# Changing a nanobody at its interface with S100 beta

The target was the calcium-binding protein S100 beta, and the binder was a 123-residue nanobody. All structures and binding effects described here were computed, and none was measured.

Target sequence: MTDLETSMATIIAVFHKYAEREGDKHKLKKSELKDLINDELPNLLGHVKDQATLDGLMESLDADGDAECDFQEFMTFVTMVTICCHEF

Starting design: QVQLVESGGGLVQAGGSLRLSCAASGATFIGLIWTWFRQAPGKEREFVAAVNSLGGGTTYLPSVKGRFTISRDNAKNTVYLQMSSLKPEDTAVYYCGGLVLLLGRLLELYFYWGQGTQVTVSS

The two are predicted to dock like this:
């Protein structure tokens, strides 16, 4: 596998590592998203220590208000952060 | 620190229009998602609209879709909510929220709230 293919596979694997749903692995709860950000992105993003920041993130990503983050919403977040890291 | 300041609220007749503004200032930041929320007395805060940094993708509460438009002006660090065809049910305090990355030695993720602006729609 190429570096790009490996990187994409790793992003997918990390999402599933934190998404814990019986029968359906496509959704992250707020606590799982917090753990993912803090454990997998500590060197690109500072630790999310502020509960208000986590709440705002979920409310802003979660258009239907179910308090869960699907893979598409997760990738939107990852893409925004990646673009910022490229420009920074 | 980033500060969000809303303006443009007020009293308006049903069927009328208002434009809310949210100006962001303070530390150097990159805005990821700008969001409007509202809270009526005795009710929980509810999402109204959001605009993201990926091509300006927007999301709306179904009950306001087609009546409200969120937009952003990156040069002014300002987010707008254009409200049209206002109904008494739209009466609430409207809050701006911003998910940002603060630019320092690391990119730090924060969410900031404004103080709110009152919108009152009379029948």
């Amino acid at each position: 596998m190429t570096d790009l293919e490996t990187s994409m596979a790793t992003i997918i694997a990390v999402f599933h590592k934190y998404a814990e749903r019986e029968g359906d692995k496509h959704k992250l709860k707020k606590s799982e998203l917090k753990d993912l950000i803090n454990d997998e992105l500590p060197n690109l993003l500072g630790h999310v220590k502020d509960q208000a920041t986590l709440d705002g993130l979920m409310e802003s990503l979660d258009a239907d208000g179910d308090a869960e983050c699907d893979f598409q919403e997760f990738m939107t977040f990852v893409t925004m952060v990646t673009i910022c890291c490229h420009e920074f | 620190q980033v500060q969000l300041v809303e303006s443009g609220g007020g009293l308006v007749q049903a069927g009328g229009s208002l434009r809310l503004s949210c100006a962001a200032s303070g530390a150097t930041f990159i805005g990821l998602i700008w969001t409007w929320f509202r809270q009526a007395p005795g009710k929980e805060r509810e999402f109204v609209a959001a605009v993201n940094s990926l091509g300006g993708g927007t999301t709306y509460l179904p009950s306001v879709k087609g009546r409200f438009t969120i937009s952003r002006d990156n040069a002014k660090n300002t987010v707008y909510l254009q409200m049209s065809s206002l109904k008494p049910e739209d009466t609430a305090v409207y809050y701006c929220g911003g998910l940002v990355l603060l630019l320092g030695r690391l990119l730090e993720l924060y969410f900031y709230w404004g103080q709110g602006t009152q919108v009152t729609v009379s029948s």

Residues are numbered sequentially along each chain, without an antibody numbering scheme.

The starting design sat on a largely helical surface. In CDR1, Ile30, Leu32 and Ile33 together covered target Ser60, Leu61, Met80 and Cys84, while Thr35 hydrogen-bonded to target Ser60. In CDR2, Leu54 lay against target Thr76, Thr79 and Met80. CDR3 placed Leu99 on target Leu57, Leu109 on target Phe77, and other leucines around target Cys84 and Phe88. Each mutant was made from the running best, initially this design, and compared with it.

## 1. Leu99→Ser

When Leu99→Ser was introduced, predicted binding became far looser. The leucine had rested on target Leu57, and the mutant could not be placed reliably. A small polar serine probably could not replace that hydrophobic contact.

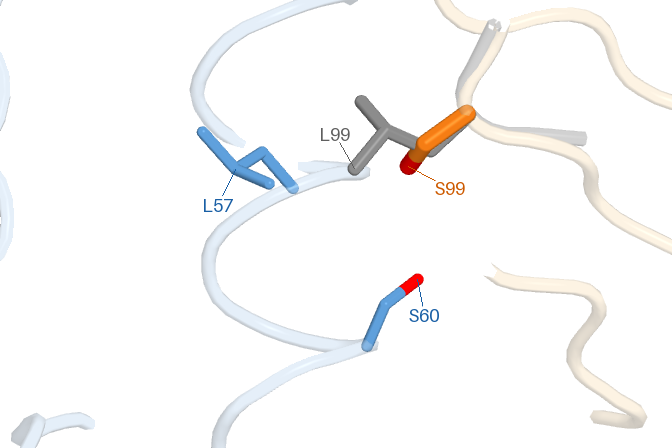
Leu99→Ser near target Leu57 and Ser60, with the old side chain gray, the new one orange and target residues blue. Each close-up shows one of several predicted models, with close polar atoms joined by dashes; the discussion ignores those that don't recur across predictions.

## 2. Ser53→Leu

In silico, Ser53→Leu left affinity about the same. The CDR2 serine had only grazed target Met80, whereas leucine settled against it. The added contact brought no evident benefit, and serine stayed.

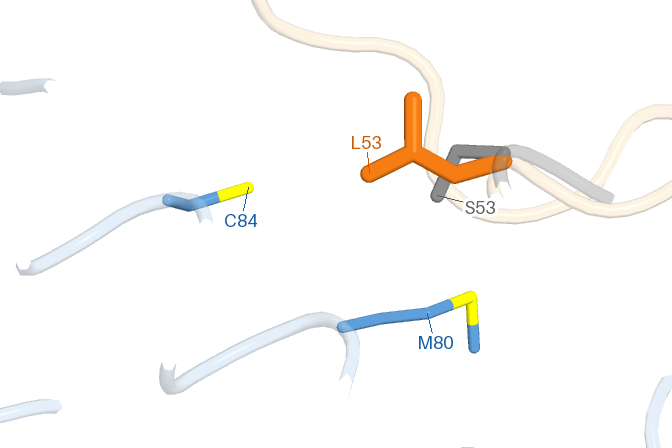
Ser53→Leu near target Met80 and Cys84.

## 3. Leu106→Met

The binder with Leu106→Met was predicted to be comparable to the running best. This CDR3 leucine had brushed target Asn43, while the flexible methionine lay along target Asn43, Leu45 and Gly46. Again, more contact did not make a better design, and the change was dropped.

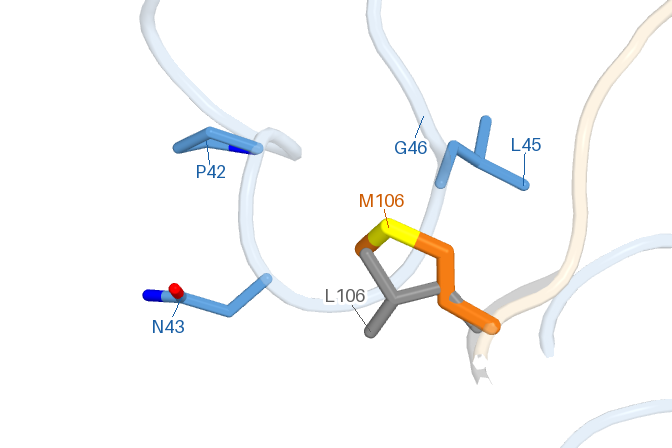
Leu106→Met near target Pro42, Asn43, Leu45 and Gly46.

## 4. Glu108→His

With Glu108→His installed, the binder was modelled as roughly equivalent. Both side chains at this CDR3 position only skimmed target Gly46, which may explain why removing the negative charge mattered little. Glutamate stayed.

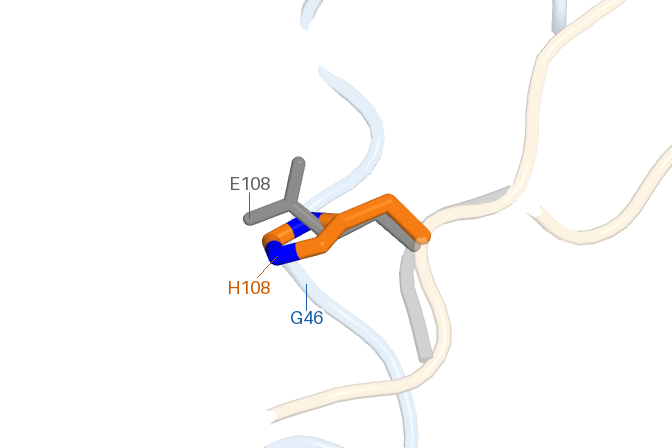
Glu108→His near target Gly46.

## 5. Ile33→Pro

Ile33→Pro rendered the binder far less potent in predicted binding. Isoleucine had contacted target Ser60, Leu61 and Met80, and no dependable pose emerged with proline. Proline restricts the backbone and lacks an amide hydrogen, so it may have distorted CDR1.

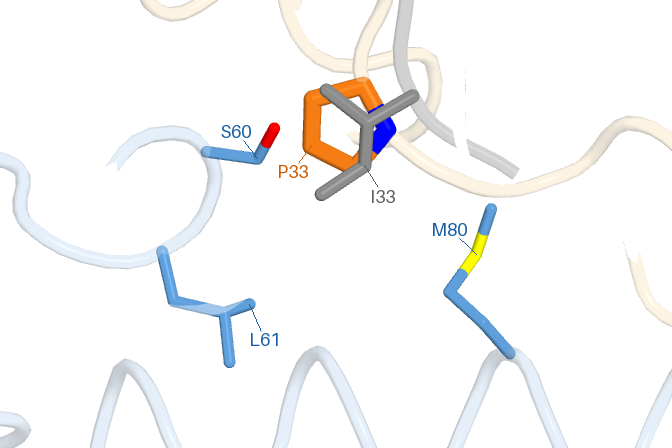
Ile33→Pro near target Ser60, Leu61 and Met80.

## 6. Leu109→Gly

Checked in silico, Leu109→Gly looked like a large downgrade. Leucine had pressed against target Phe77, and without it the binder's placement became uncertain. Glycine probably left a hydrophobic space empty and loosened CDR3.

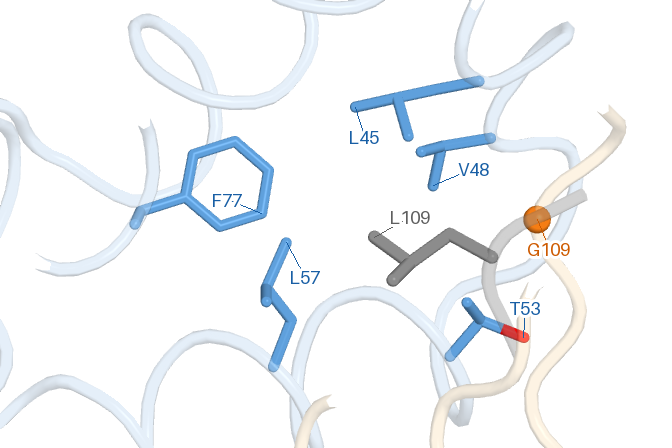
Leu109→Gly near target Leu45, Val48, Thr53, Leu57 and Phe77.

## 7. Leu54→Ile + Gly104→Ser + Leu106→Trp

Introducing Leu54→Ile + Gly104→Ser + Leu106→Trp gave looser predicted binding. Binder Leu54 had lain on target Thr76, Thr79 and Met80, while Gly104 and Leu106 had just reached target Phe88 and Asn43, respectively. The mutant had no trustworthy pose. Altered branching, lost flexibility or added bulk could each have been responsible.

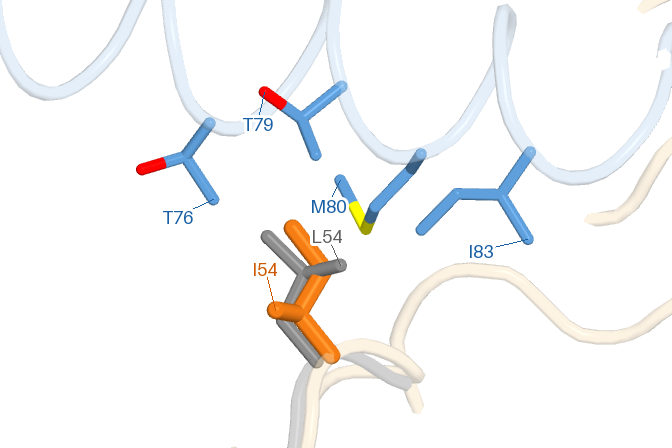
Leu54→Ile near target Thr76, Thr79, Met80 and Ile83.

## 8. Ile33→Arg + Asn52→Asp + Leu107→Asn

In silico, Ile33→Arg + Asn52→Asp + Leu107→Asn raised affinity, and this mutant became the running best. Arg33 gave up target Leu61 but kept Ser60 and Met80, adding a hydrogen bond to the Ser60 backbone. Arginine may suit this spot because its long stem can pack while its tip donates hydrogen bonds. Asp52 sat more firmly on target Met80. Asn107 retained the backbone hydrogen bond to target Gly46 but lost leucine's contacts with target Cys84, Cys85 and Phe88.

Elsewhere, binder Leu32 moved from target Met80 to Cys84, and framework Phe37 and Phe47 gained target Ser60 and Ala63, respectively. Binder Thr35 lost its hydrogen bond, and Leu54 left target Thr76. No single change could be credited.

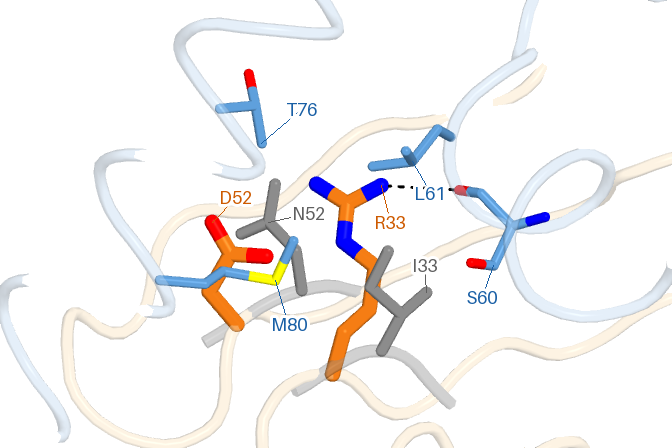
Ile33→Arg + Asn52→Asp near target Ser60, Leu61, Thr76 and Met80.

## 9. Asp52→Glu + Leu101→Phe + Leu109→Ile

The binder with Asp52→Glu + Leu101→Phe + Leu109→Ile was a far weaker predicted hit. In the running best, Asp52 touched target Met80 and both leucines touched target Leu45. Leu109 also met target Phe77 and shared a backbone hydrogen bond with Leu45. Although each change preserved chemical class, no reliable pose remained, suggesting that shape mattered at one or more sites.

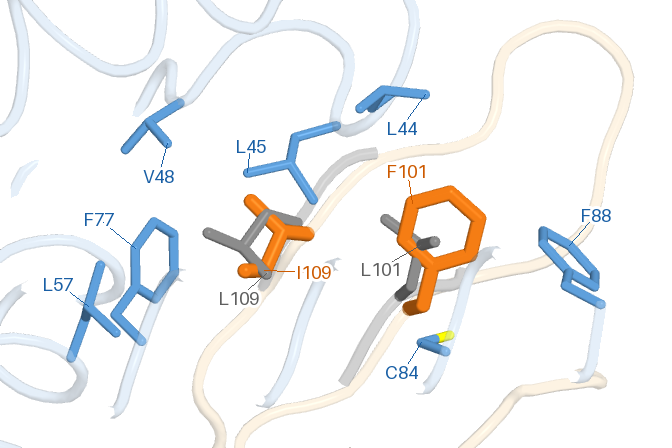
Leu101→Phe + Leu109→Ile near target Leu44, Leu45, Val48, Leu57, Phe77, Cys84 and Phe88.

## 10. Thr35→His + Leu109→Met + Phe111→Tyr

With Thr35→His + Leu109→Met + Phe111→Tyr installed, the binder was predicted to be far inferior. Thr35 had rested on target Ser60, and Leu109 on target Leu45 and Phe77. Phe111 had covered target Thr53, Gly56 and Ser60, with its backbone hydrogen-bonded to Thr53. The mutant could not be positioned with confidence. Crowding was plausible, but the cause was not isolated.

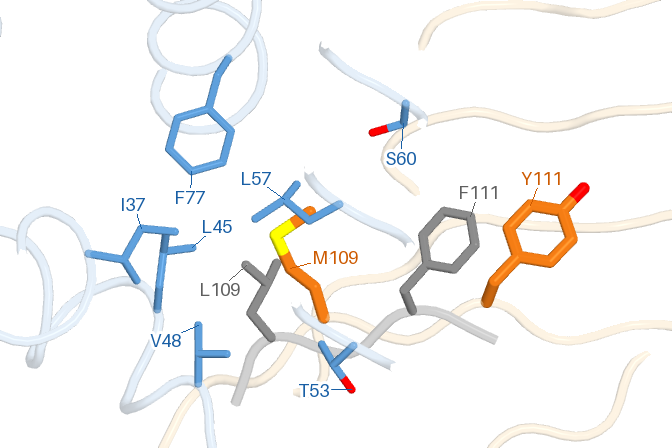
Leu109→Met + Phe111→Tyr near target Ile37, Leu45, Val48, Thr53, Leu57, Ser60 and Phe77.

## 11. Leu32→Tyr + Asp52→Ser + Leu99→Arg

Leu32→Tyr + Asp52→Ser + Leu99→Arg rendered computed binding far weaker. The old residues had contacted target Cys84, Met80 and Leu57, respectively, and the mutant yielded no convincing complex. A charged arginine beside hydrophobic target Leu57 was one likely problem, although the other changes may have contributed.

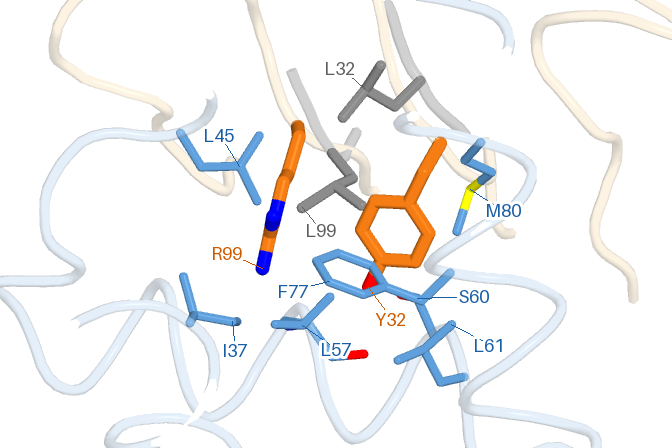
Leu32→Tyr + Leu99→Arg, laid onto the earlier design's pose, near target Ile37, Leu45, Leu57, Ser60, Leu61, Phe77 and Met80.

## 12. Leu99→Ile

Checked in silico, Leu99→Ile looked like a severe downgrade. Leucine's contact with target Leu57 gave way to an uncertain pose. Isoleucine has the same size and similar hydrophobicity but branches nearer the backbone, so this position appeared sensitive to shape.

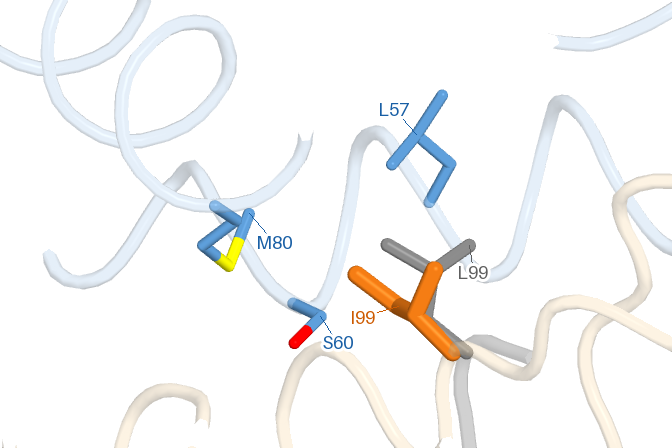
Leu99→Ile near target Leu57, Ser60 and Met80.

## 13. Leu99→Ile + Asn107→Thr + Tyr110→Ile

Introducing Leu99→Ile + Asn107→Thr + Tyr110→Ile loosened predicted binding. Here Ile99 did sit on target Leu57 and Ser60, and binder Thr35 regained its hydrogen bond to that serine. However, Thr107 lost the backbone bond to target Gly46, and Ile110 grazed only target Thr53, where tyrosine had also brushed Asp50. The contacts did not establish why the setback was milder than with Leu99→Ile alone.

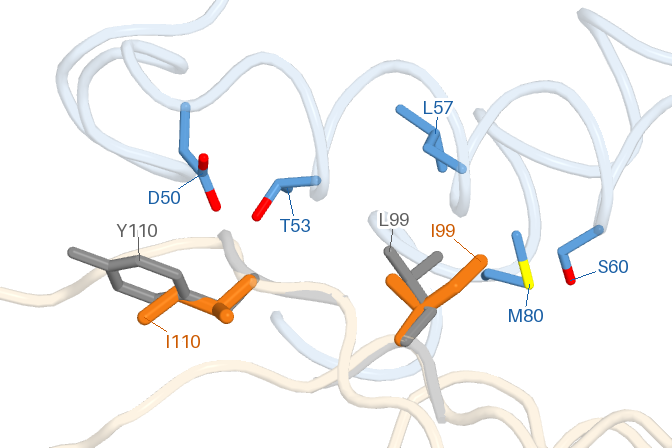
Leu99→Ile + Tyr110→Ile near target Asp50, Thr53, Leu57, Ser60 and Met80.

## 14. Leu101→Tyr + Glu108→Met + Tyr110→Arg

In silico, Leu101→Tyr + Glu108→Met + Tyr110→Arg lowered affinity. Tyr101 traded target Leu45 for Cys84, Phe88 and a hydrogen bond to the Leu44 backbone. Arg110 formed a salt bridge with target Asp50, but Met108 lost the one Glu108 had made with target Lys49. Target Phe88 also passed from binder Leu54 to Leu103. The losses apparently outweighed the gains, though individual effects could not be separated.

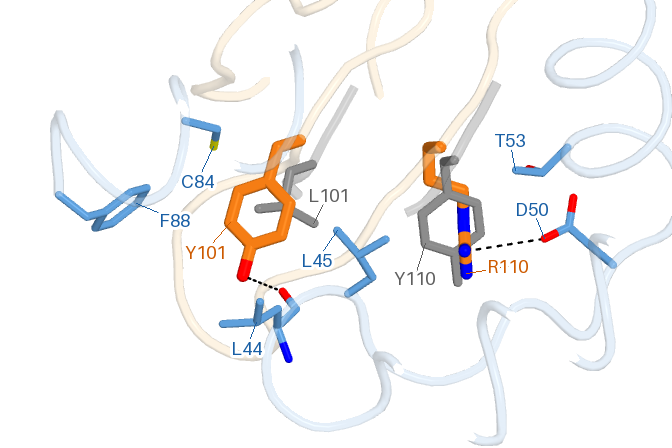
Leu101→Tyr + Tyr110→Arg near target Leu44, Leu45, Asp50, Thr53, Cys84 and Phe88.

## 15. Gly55→Ala

The binder with Gly55→Ala was a stronger predicted hit and became the running best. Both residues only brushed target Ile83, and binder Asp52 no longer packed against target Met80, so the contacts did not explain the gain. Alanine may have steadied CDR2 by limiting backbone freedom.

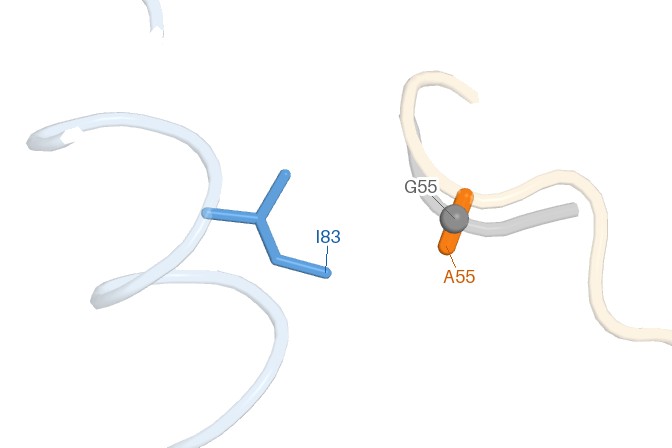
Gly55→Ala near target Ile83.

## 16. Arg105→Leu

With Arg105→Leu installed, the binder was predicted to be about equivalent. Neither side chain made lasting contact with the target, consistent with a CDR3 position outside the interface. Arginine stayed.

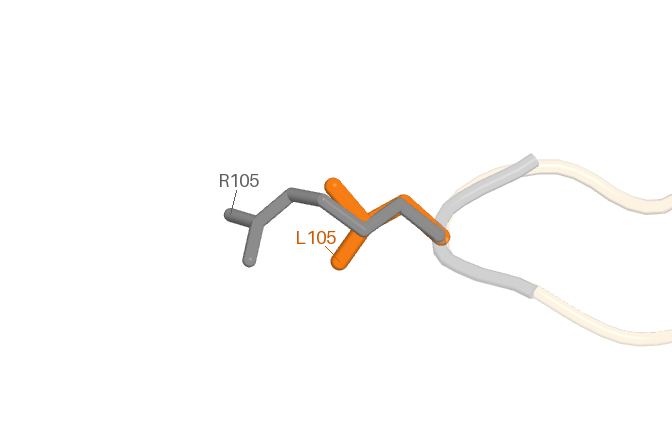
Arg105→Leu, with no target residue close enough to be drawn.

## 17. Tyr110→Lys

Tyr110→Lys rendered the binder more potent in modelled binding, and the change was kept. Tyrosine had only skimmed target Asp50 and Thr53, whereas lysine formed a salt bridge with Asp50. That charge pairing probably drove the gain, even though binder Phe111 lost contact with target Ser60. Arginine had made the same bridge in mutant 14, where the accompanying changes may have masked a benefit.

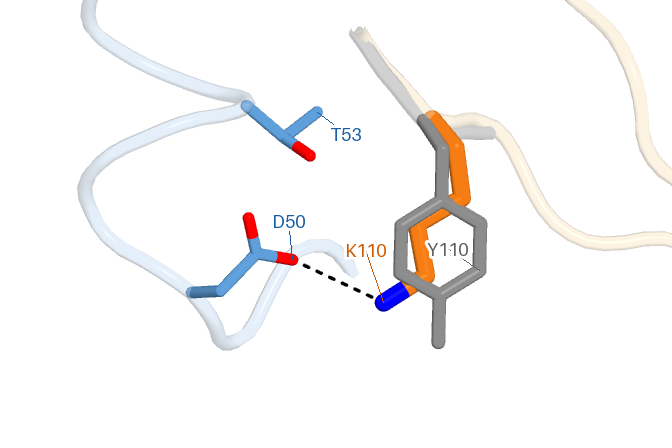
Tyr110→Lys near target Asp50 and Thr53.

## The final design

The overall best was mutant 17, carrying Ile33→Arg + Asn52→Asp + Gly55→Ala + Leu107→Asn + Tyr110→Lys. It was predicted to bind far better than the start, and its interface was modelled with confidence.

Final sequence: QVQLVESGGGLVQAGGSLRLSCAASGATFIGLRWTWFRQAPGKEREFVAAVDSLAGGTTYLPSVKGRFTISRDNAKNTVYLQMSSLKPEDTAVYYCGGLVLLLGRLNELKFYWGQGTQVTVSS

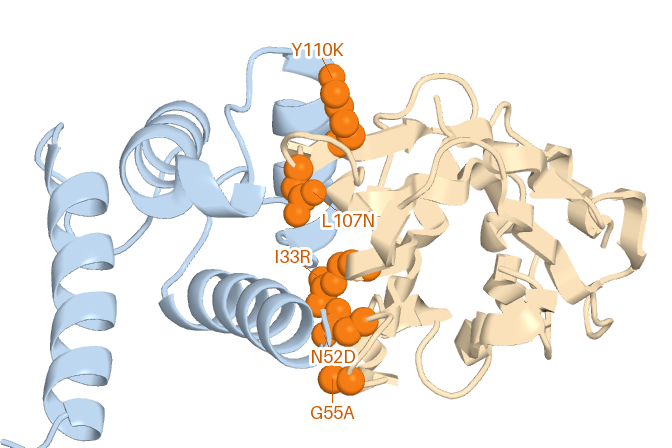
The whole final complex, with the target pale blue, the binder pale orange and side chains that differ from the start as orange spheres.

## What this target wants from a binder

The predictions favored a closely fitted hydrophobic core in CDR3: Leu99 on target Leu57, Leu109 on target Leu45 and Phe77, Leu101 on target Leu45, and Phe111 over target Thr53 and Gly56. The evidence was clearest for Leu99 and Leu109, where single changes were very costly. Binder Ile30, Leu32 and Leu54 covered a second patch around target Cys84.

Around this core, the predictions favored lysine at binder position 110, paired with target Asp50, and alanine at 55. Arg33, bonded to the target Ser60 backbone, was favored as a set with Asp52 and Asn107. Framework Arg45 supplied another salt bridge, to target Glu59.

The predictions argued against proline at binder position 33, glycine at 109 and every replacement tried at 99, even isoleucine. Extra packing at 53 or 106 earned nothing, so fit and charge pairing appeared to matter more than simply touching more of the target.